# Fitting a helical minibinder to an FeS cluster biogenesis protein

The chemical problem at this site was to cover exposed nonpolar side chains while accommodating the charged and polar groups around them. The target, an FeS cluster biogenesis domain-containing protein from Alicyclobacillus, offered methionine, leucine and valine on its strands, with acidic residues close by. The binder was a helical protein of 68 residues. All structures and binding outcomes here were computed, and none was checked by experiment.

Target sequence: MMMMLLTERCSHQLSKVQLAKDSYIRLSAEYEGGGCGCSVAVQMKVDERISEDECSVANGISFLMDKHSQAVLGDSVFELDFKDHLGYVLKTPNETLAYGIRLEQ

Starting binder sequence: GRAYEERERKRRGFIQQYRELRKNGGTPAQLRFVKKRMYEELPELLPEIDQLFKQLDKEAEAEKAAAQ

Computed backbone of the complex, before any changes:
């Protein structure tokens, strides 16, 4: 199960995006770099759903995430926020953060 | 009006998310995460939100007991 929680700032920002019918917003995460500090790179893009995706609907917007990305982020419940000068911000209950995320089309 | 309707839509959405999370075995950290989001988005309902979560927790425990 994947659950997406949106802040009002995020919902407002996403309302400006023209999404085609049956389009989804995919969140994907990968480990980047090795050695002393593992960090996570998060990408947001408009995409189509495939059978491996888990879907969450929040504020009428459909989000996708595969199980690999959930494993990288270490959770199945997420908060998506938006901050001027920083972009989209993804949080998990364990305080894991990714920021500077841009929505790619 | 419109502000009232939007606030009610948010309130119902958070209730549905919390119920779904409890039904699917959400951890205490995940449940606190949803509660925190609701407090931040609907601060004017603070006293009602405390009672709401108590009731939702009571409902979930009753459903669990009935399923045994």

The binder faced the target with its first two helices. Each trial changed the working design, meaning the best design up to that point, and was compared with it.

## The nonpolar patch and its acidic edge

Trial 1 made the binder substitution F33→A, which was predicted to be severely damaging. On helix 2, F33 had rested against target L5, F78, E79, K91, T92 and P93, and with alanine no reliable complex was found. A methyl group cannot span the surface that a phenyl ring covers, so the substitution probably left a gap at the center of the interface.

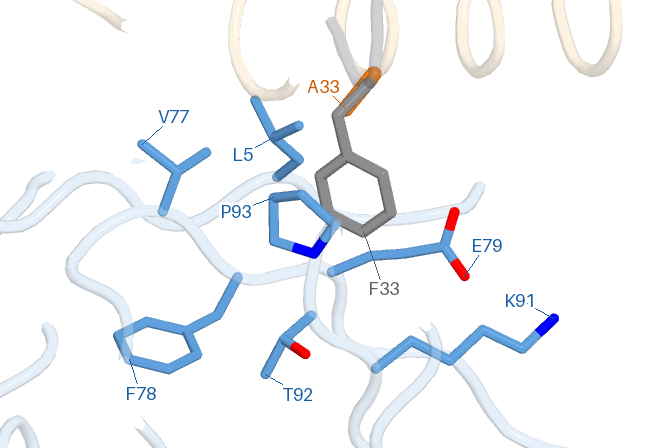
F33→A laid onto the earlier pose near target L5, F78 and P93, with the old side chain gray, the new one orange and target residues blue. Dashes in these pictures mark polar contacts in a single prediction; the text counts only contacts that most of the models share.

In trial 2, K10→Q on binder helix 1 greatly reduced predicted binding. The lysine had formed a salt bridge with target E8, whereas the glutamine variant had no dependable placement. Glutamine can donate hydrogen bonds but carries no charge, which suggested that the ionic attraction mattered.

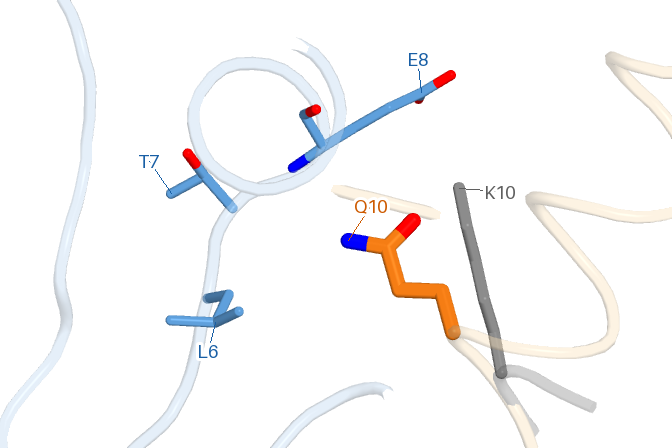
K10→Q beside target L6, T7 and E8.

Trial 3 tested L21→V, also on helix 1, and came out far behind in the prediction. The binder's leucine had touched target M3 and V77. The variant could not be positioned with confidence, perhaps because the shorter valine failed to reach those nonpolar partners.

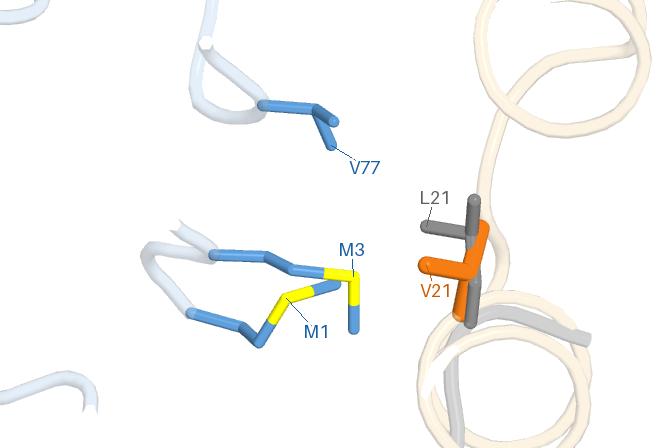
L21→V laid onto the earlier pose, with target M1, M3 and V77.

## The binder's N terminus

With G1→Q in trial 4, predicted binding was essentially unchanged. Neither residue made a lasting contact with the target from this loop at the start of the binder, so the added amide had no evident partner. The starting sequence remained the working design.

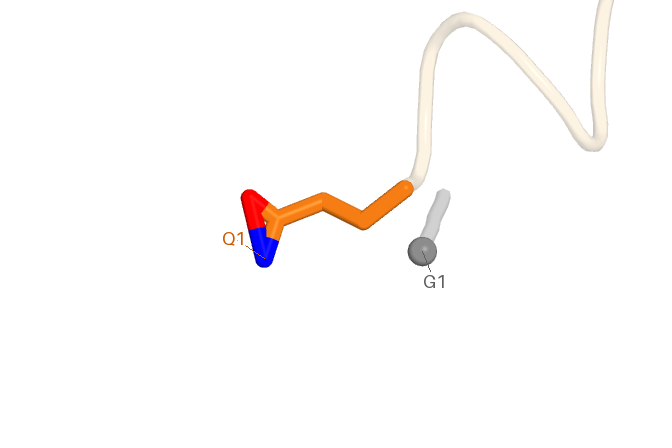
G1→Q, with no target residue close enough to be drawn.

## The surface from target M3 to E8

Trial 5 introduced L21→I, and the binder became much less likely to bind, by the model. No convincing arrangement replaced the one in which leucine met target M3 and V77. Isoleucine matches leucine in size and is similarly nonpolar, but like valine it branches next to the backbone. Shape therefore seemed to matter here, and β-branching may also have suited the helix less well.

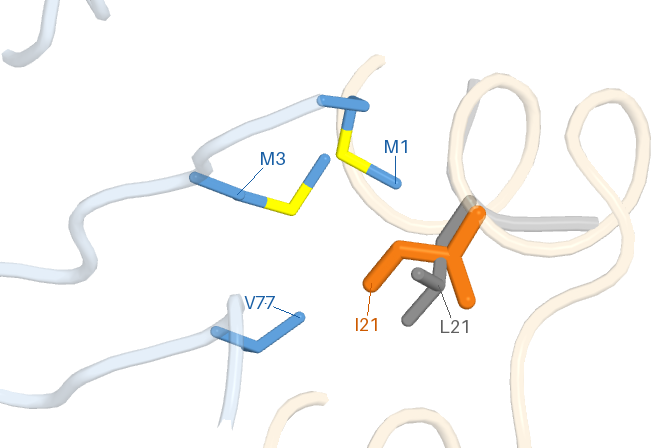
L21→I placed on the earlier pose beside target M1, M3 and V77.

E41→R on binder helix 2, in trial 6, was predicted to impair binding severely. The glutamate had lain against target T7 and E8 and hydrogen-bonded to the backbone of E8, despite the nearby like charge. Arginine might have seemed a natural partner for E8, yet it gave no trustworthy complex. Its bulk, or its proximity to target R9, may have outweighed any attraction.

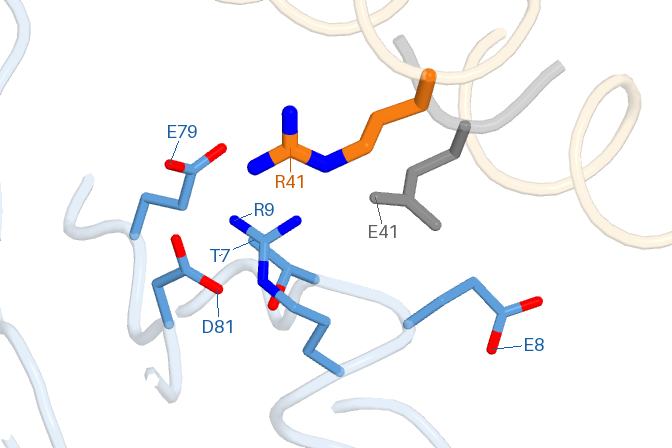
E41→R among target T7, E8, R9, E79 and D81.

Trial 7 made E41→D, and predicted binding was improved. The shorter aspartate gave up the packing on target T7 and E8 and the backbone hydrogen bond, while remaining near the negative charge of E8. Elsewhere, binder Q17 lost its hydrogen bond to the backbone of target M4, and binder L21 lost contact with target M3. An unfavorable approach of binder E6 to target E8 also disappeared, which may have helped, but the contacts did not readily explain the gain. D41 was carried into the working design.

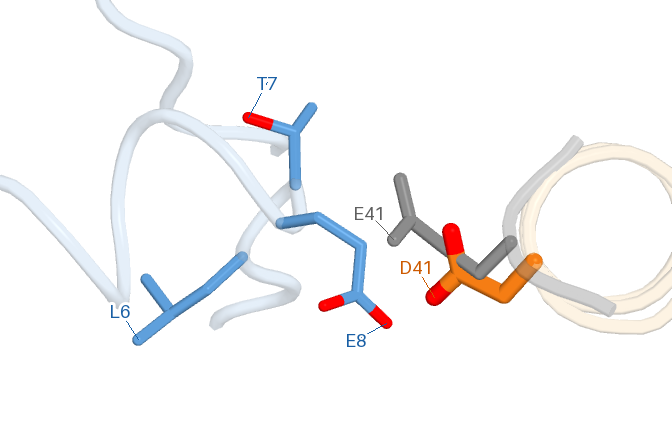
E41→D next to target L6, T7 and E8.

## The central patch and its polar neighbors

Trial 8 combined F33→A with K54→A and fell far behind in the prediction. Binder K54, on helix 3, had made no sustained target contact, while F33 had covered the patch around target L5 and P93. No credible complex emerged. Removing the ring had been enough to do this in trial 1, so little could be learned about position 54.

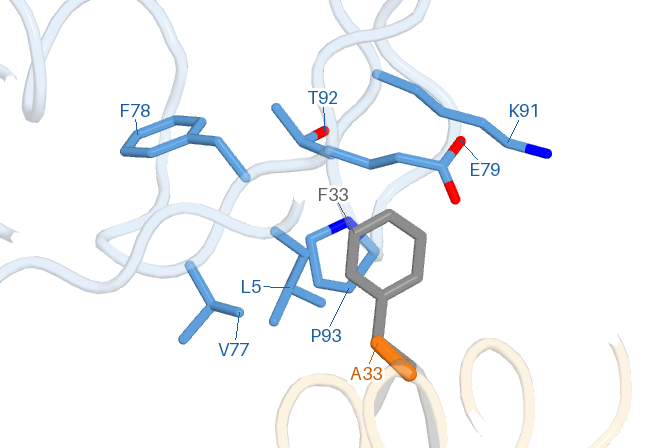
F33→A laid onto the earlier pose, facing target L5, F78, T92 and P93.

In trial 9, K10→W together with Q30→E was predicted to be highly damaging. The binder's tryptophan exchanged the salt bridge to target E8 for packing on L6, T7, E8, S11 and N59, plus a hydrogen bond to N59. On helix 2, binder Q30 had hydrogen-bonded to target D75 and S76 and leaned on V77. Glutamate kept the packing but bonded to the backbone of V77 instead.

Other contacts shifted too: binder Q17 and D41 gained hydrogen bonds to the target backbone, and binder F33 traded target F78 for V77. The new contacts evidently did not compensate for what was lost. Removing a positive charge and adding a negative one beside an acidic surface was a plausible cause, although the two substitutions could not be separated.

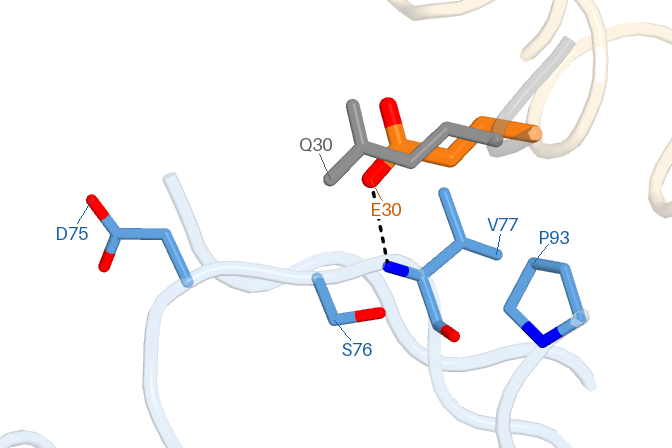
Q30→E with target D75, S76, V77 and P93.

Trial 10 applied F33→A alone to the D41 working design, and predicted binding again dropped sharply. Without the ring lying across target L5, F78 and P93, the model found no secure fit. The apparent need for a large side chain here held with either acid at binder position 41.

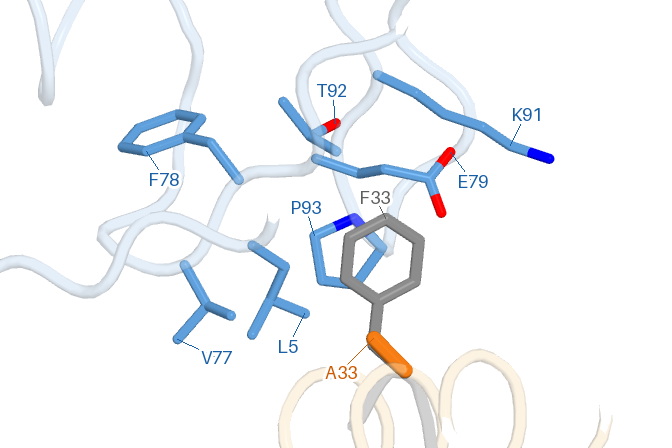
F33→A superimposed on the earlier pose near target L5, F78, K91 and P93.

Pairing Q30→E with F33→A in trial 11 left the binder far less likely to bind, by the model. The substitutions removed both the amide that had bonded to target D75 and S76 and the neighboring ring, and the binder's position became uncertain. Since F33→A was so damaging alone, this was no independent verdict on E30.

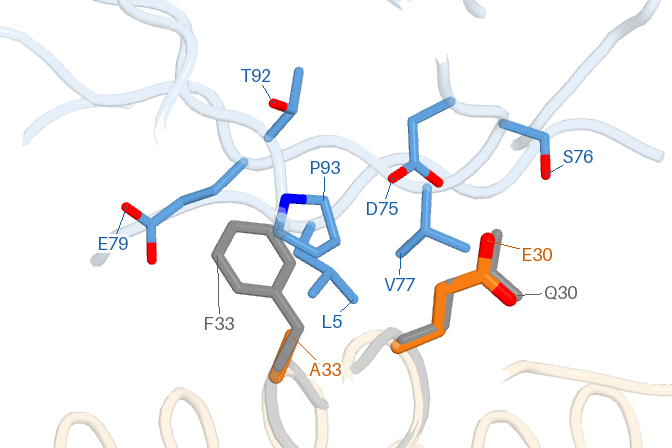
Q30→E and F33→A laid onto the earlier pose, with target L5, D75, S76, V77 and P93.

Trial 12 brought in K10→N and F33→Y, and predicted binding was reduced. The binder adopted a different pose. Its asparagine touched target T7 and hydrogen-bonded to the backbone of E8, in place of the salt bridge. Tyrosine lay on target L5, V77 and P93, without the former contacts to F78, E79, K91 and T92. Either the lost charge or the added hydroxyl could have prompted the move.

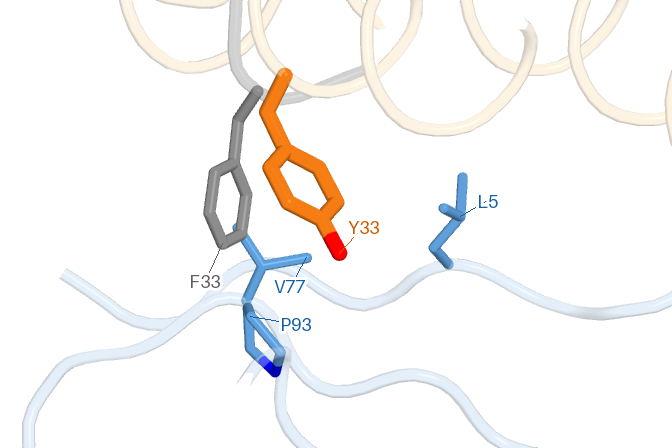
F33→Y near target L5, V77 and P93, with the old binder laid onto the new pose.

K10→N with Q17→Y, in trial 13, was predicted to impair binding greatly. Binder Q17, on helix 1, had rested on target M3, and K10 had paired with target E8. The variant yielded no reliable structure of the complex. Tyrosine may have crowded the target's first strand, but losing the lysine's charge could also have accounted for the result.

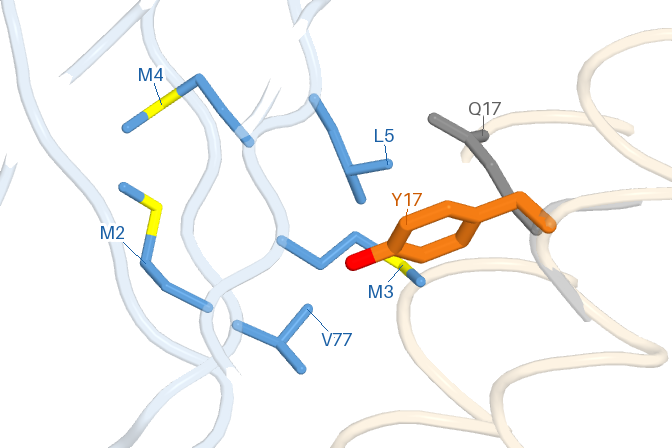
Q17→Y laid onto the earlier pose alongside target M3, M4, L5 and V77.

## The flanks of the nonpolar patch

Trial 14 substituted K36→F on binder helix 2 and came out far behind in the prediction. The lysine had no steady partner on the target, yet the variant could not be placed confidently. The contacts offered no explanation. Exposing a nonpolar ring or lowering the binder's positive charge might have contributed.

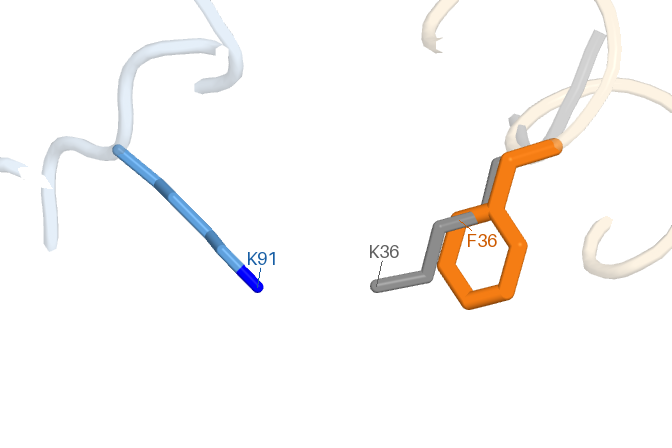
K36→F placed on the earlier pose near target K91.

In trial 15, L21→F was predicted to be strongly damaging. In this working design the binder's leucine touched target M1 and V77, and phenylalanine gave no convincing complex. Taken with valine and isoleucine, this suggested a space that suited leucine's particular shape and had little room for a rigid ring.

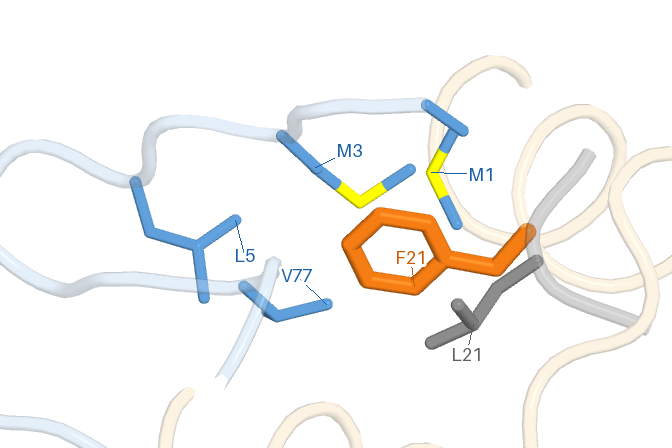
L21→F laid onto the earlier pose among target M1, M3, L5 and V77.

Trial 16 joined V34→F with D41→E, and the pair was predicted to be advantageous. On binder helix 2, V34 had reached only target L5, whereas phenylalanine covered M3 as well. The restored glutamate regained its packing on target T7 and E8 and its hydrogen bond to the E8 backbone. Binder Q17 recovered its bond to the backbone of target M4, binder F33 added target V77, and binder L21 moved from V77 to M3.

The new ring probably buried more of the exposed methionine and leucine, though this comparison alone could not divide the credit. Both substitutions entered the working design.

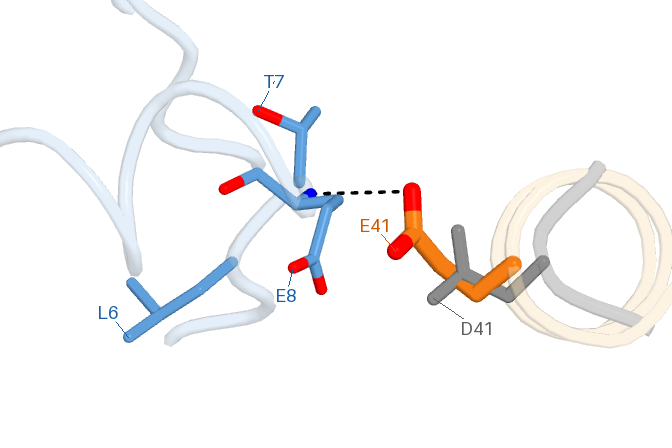
D41→E beside target L6, T7 and E8.

With Q30→F in trial 17, predicted binding fell steeply. The binder's glutamine had combined packing on target V77 with hydrogen bonds to D75 and S76. A phenyl ring cannot supply those bonds and is bulkier, which may explain why no dependable pose was found.

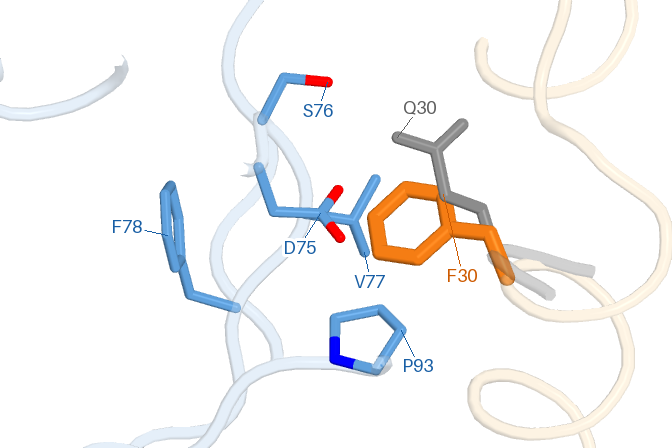
Q30→F laid onto the earlier pose near target D75, S76 and V77.

Trial 18 made L21→E, leaving the binder much less likely to bind, by the model. Leucine had been lying against target M3, and the variant had no well-defined position. Setting a carboxylate against methionine would probably cost hydration without providing a charged partner.

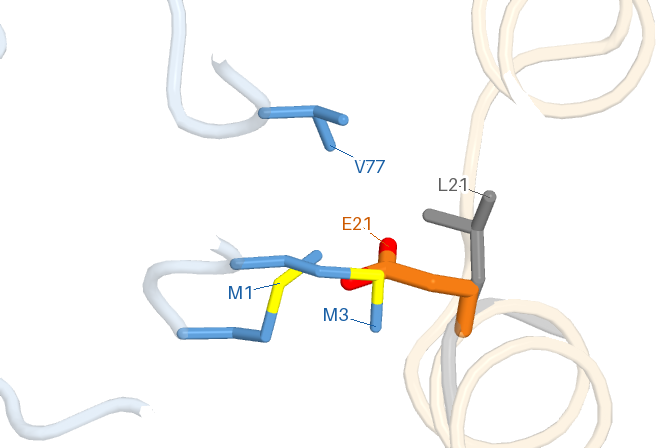
L21→E superimposed on the earlier pose, with target M1, M3 and V77.

In trial 19, Q17→M with F33→H came out behind in the prediction. The pose changed, and the two binder positions roughly exchanged partners. Methionine lay on target E79, K91, T92 and P93, leaving behind the glutamine's contact with M3 and its bond to the M4 backbone. Histidine touched only target M3. The smaller, more polar ring may have held the central patch poorly, but neither substitution was tested alone.

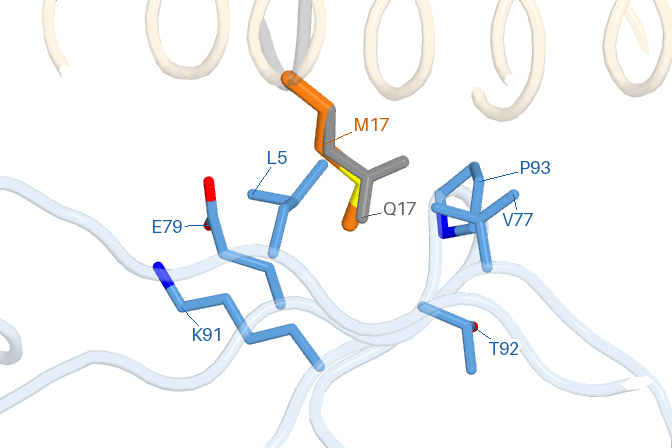
Q17→M near target E79, K91, T92 and P93, with the old binder laid onto the new pose.

## The whole interface

The best design overall came from trial 16: GRAYEERERKRRGFIQQYRELRKNGGTPAQLRFFKKRMYEELPELLPEIDQLFKQLDKEAEAEKAAAQ

Its modelled interface was confident, and its predicted binding was far better than that of the starting design. Because position 41 had returned to glutamate, V34→F was the only net difference, and that overall gain could be assigned to it.

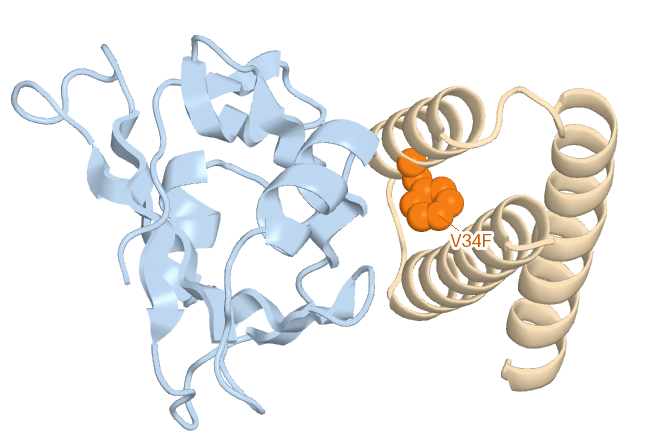
The final complex, with the target pale blue, the binder pale orange and the side chain that differs from the start as orange spheres.

The predictions favored a nonpolar center built from binder F33, spanning target L5, V77, F78 and P93, and binder F34, covering target M3 and L5. Beside them, binder position 21 preferred leucine to every replacement tried.

Around that center, the favored design kept binder K10 paired with target E8, and an amide at binder position 30 for target D75 and S76. Binder position 41 accepted either acid. Binder Q17 bonded to the backbone of target M4 and binder R37 formed a salt bridge with target E79, although Q17 was never changed alone and R37 was never changed at all.

The predictions argued against shrinking binder F33, neutralizing K10, putting arginine at position 41, or placing phenylalanine at 21, 30 or 36. Added bulk was favored at position 34, where the ring could extend an existing nonpolar contact while the surrounding polar pairings stayed intact.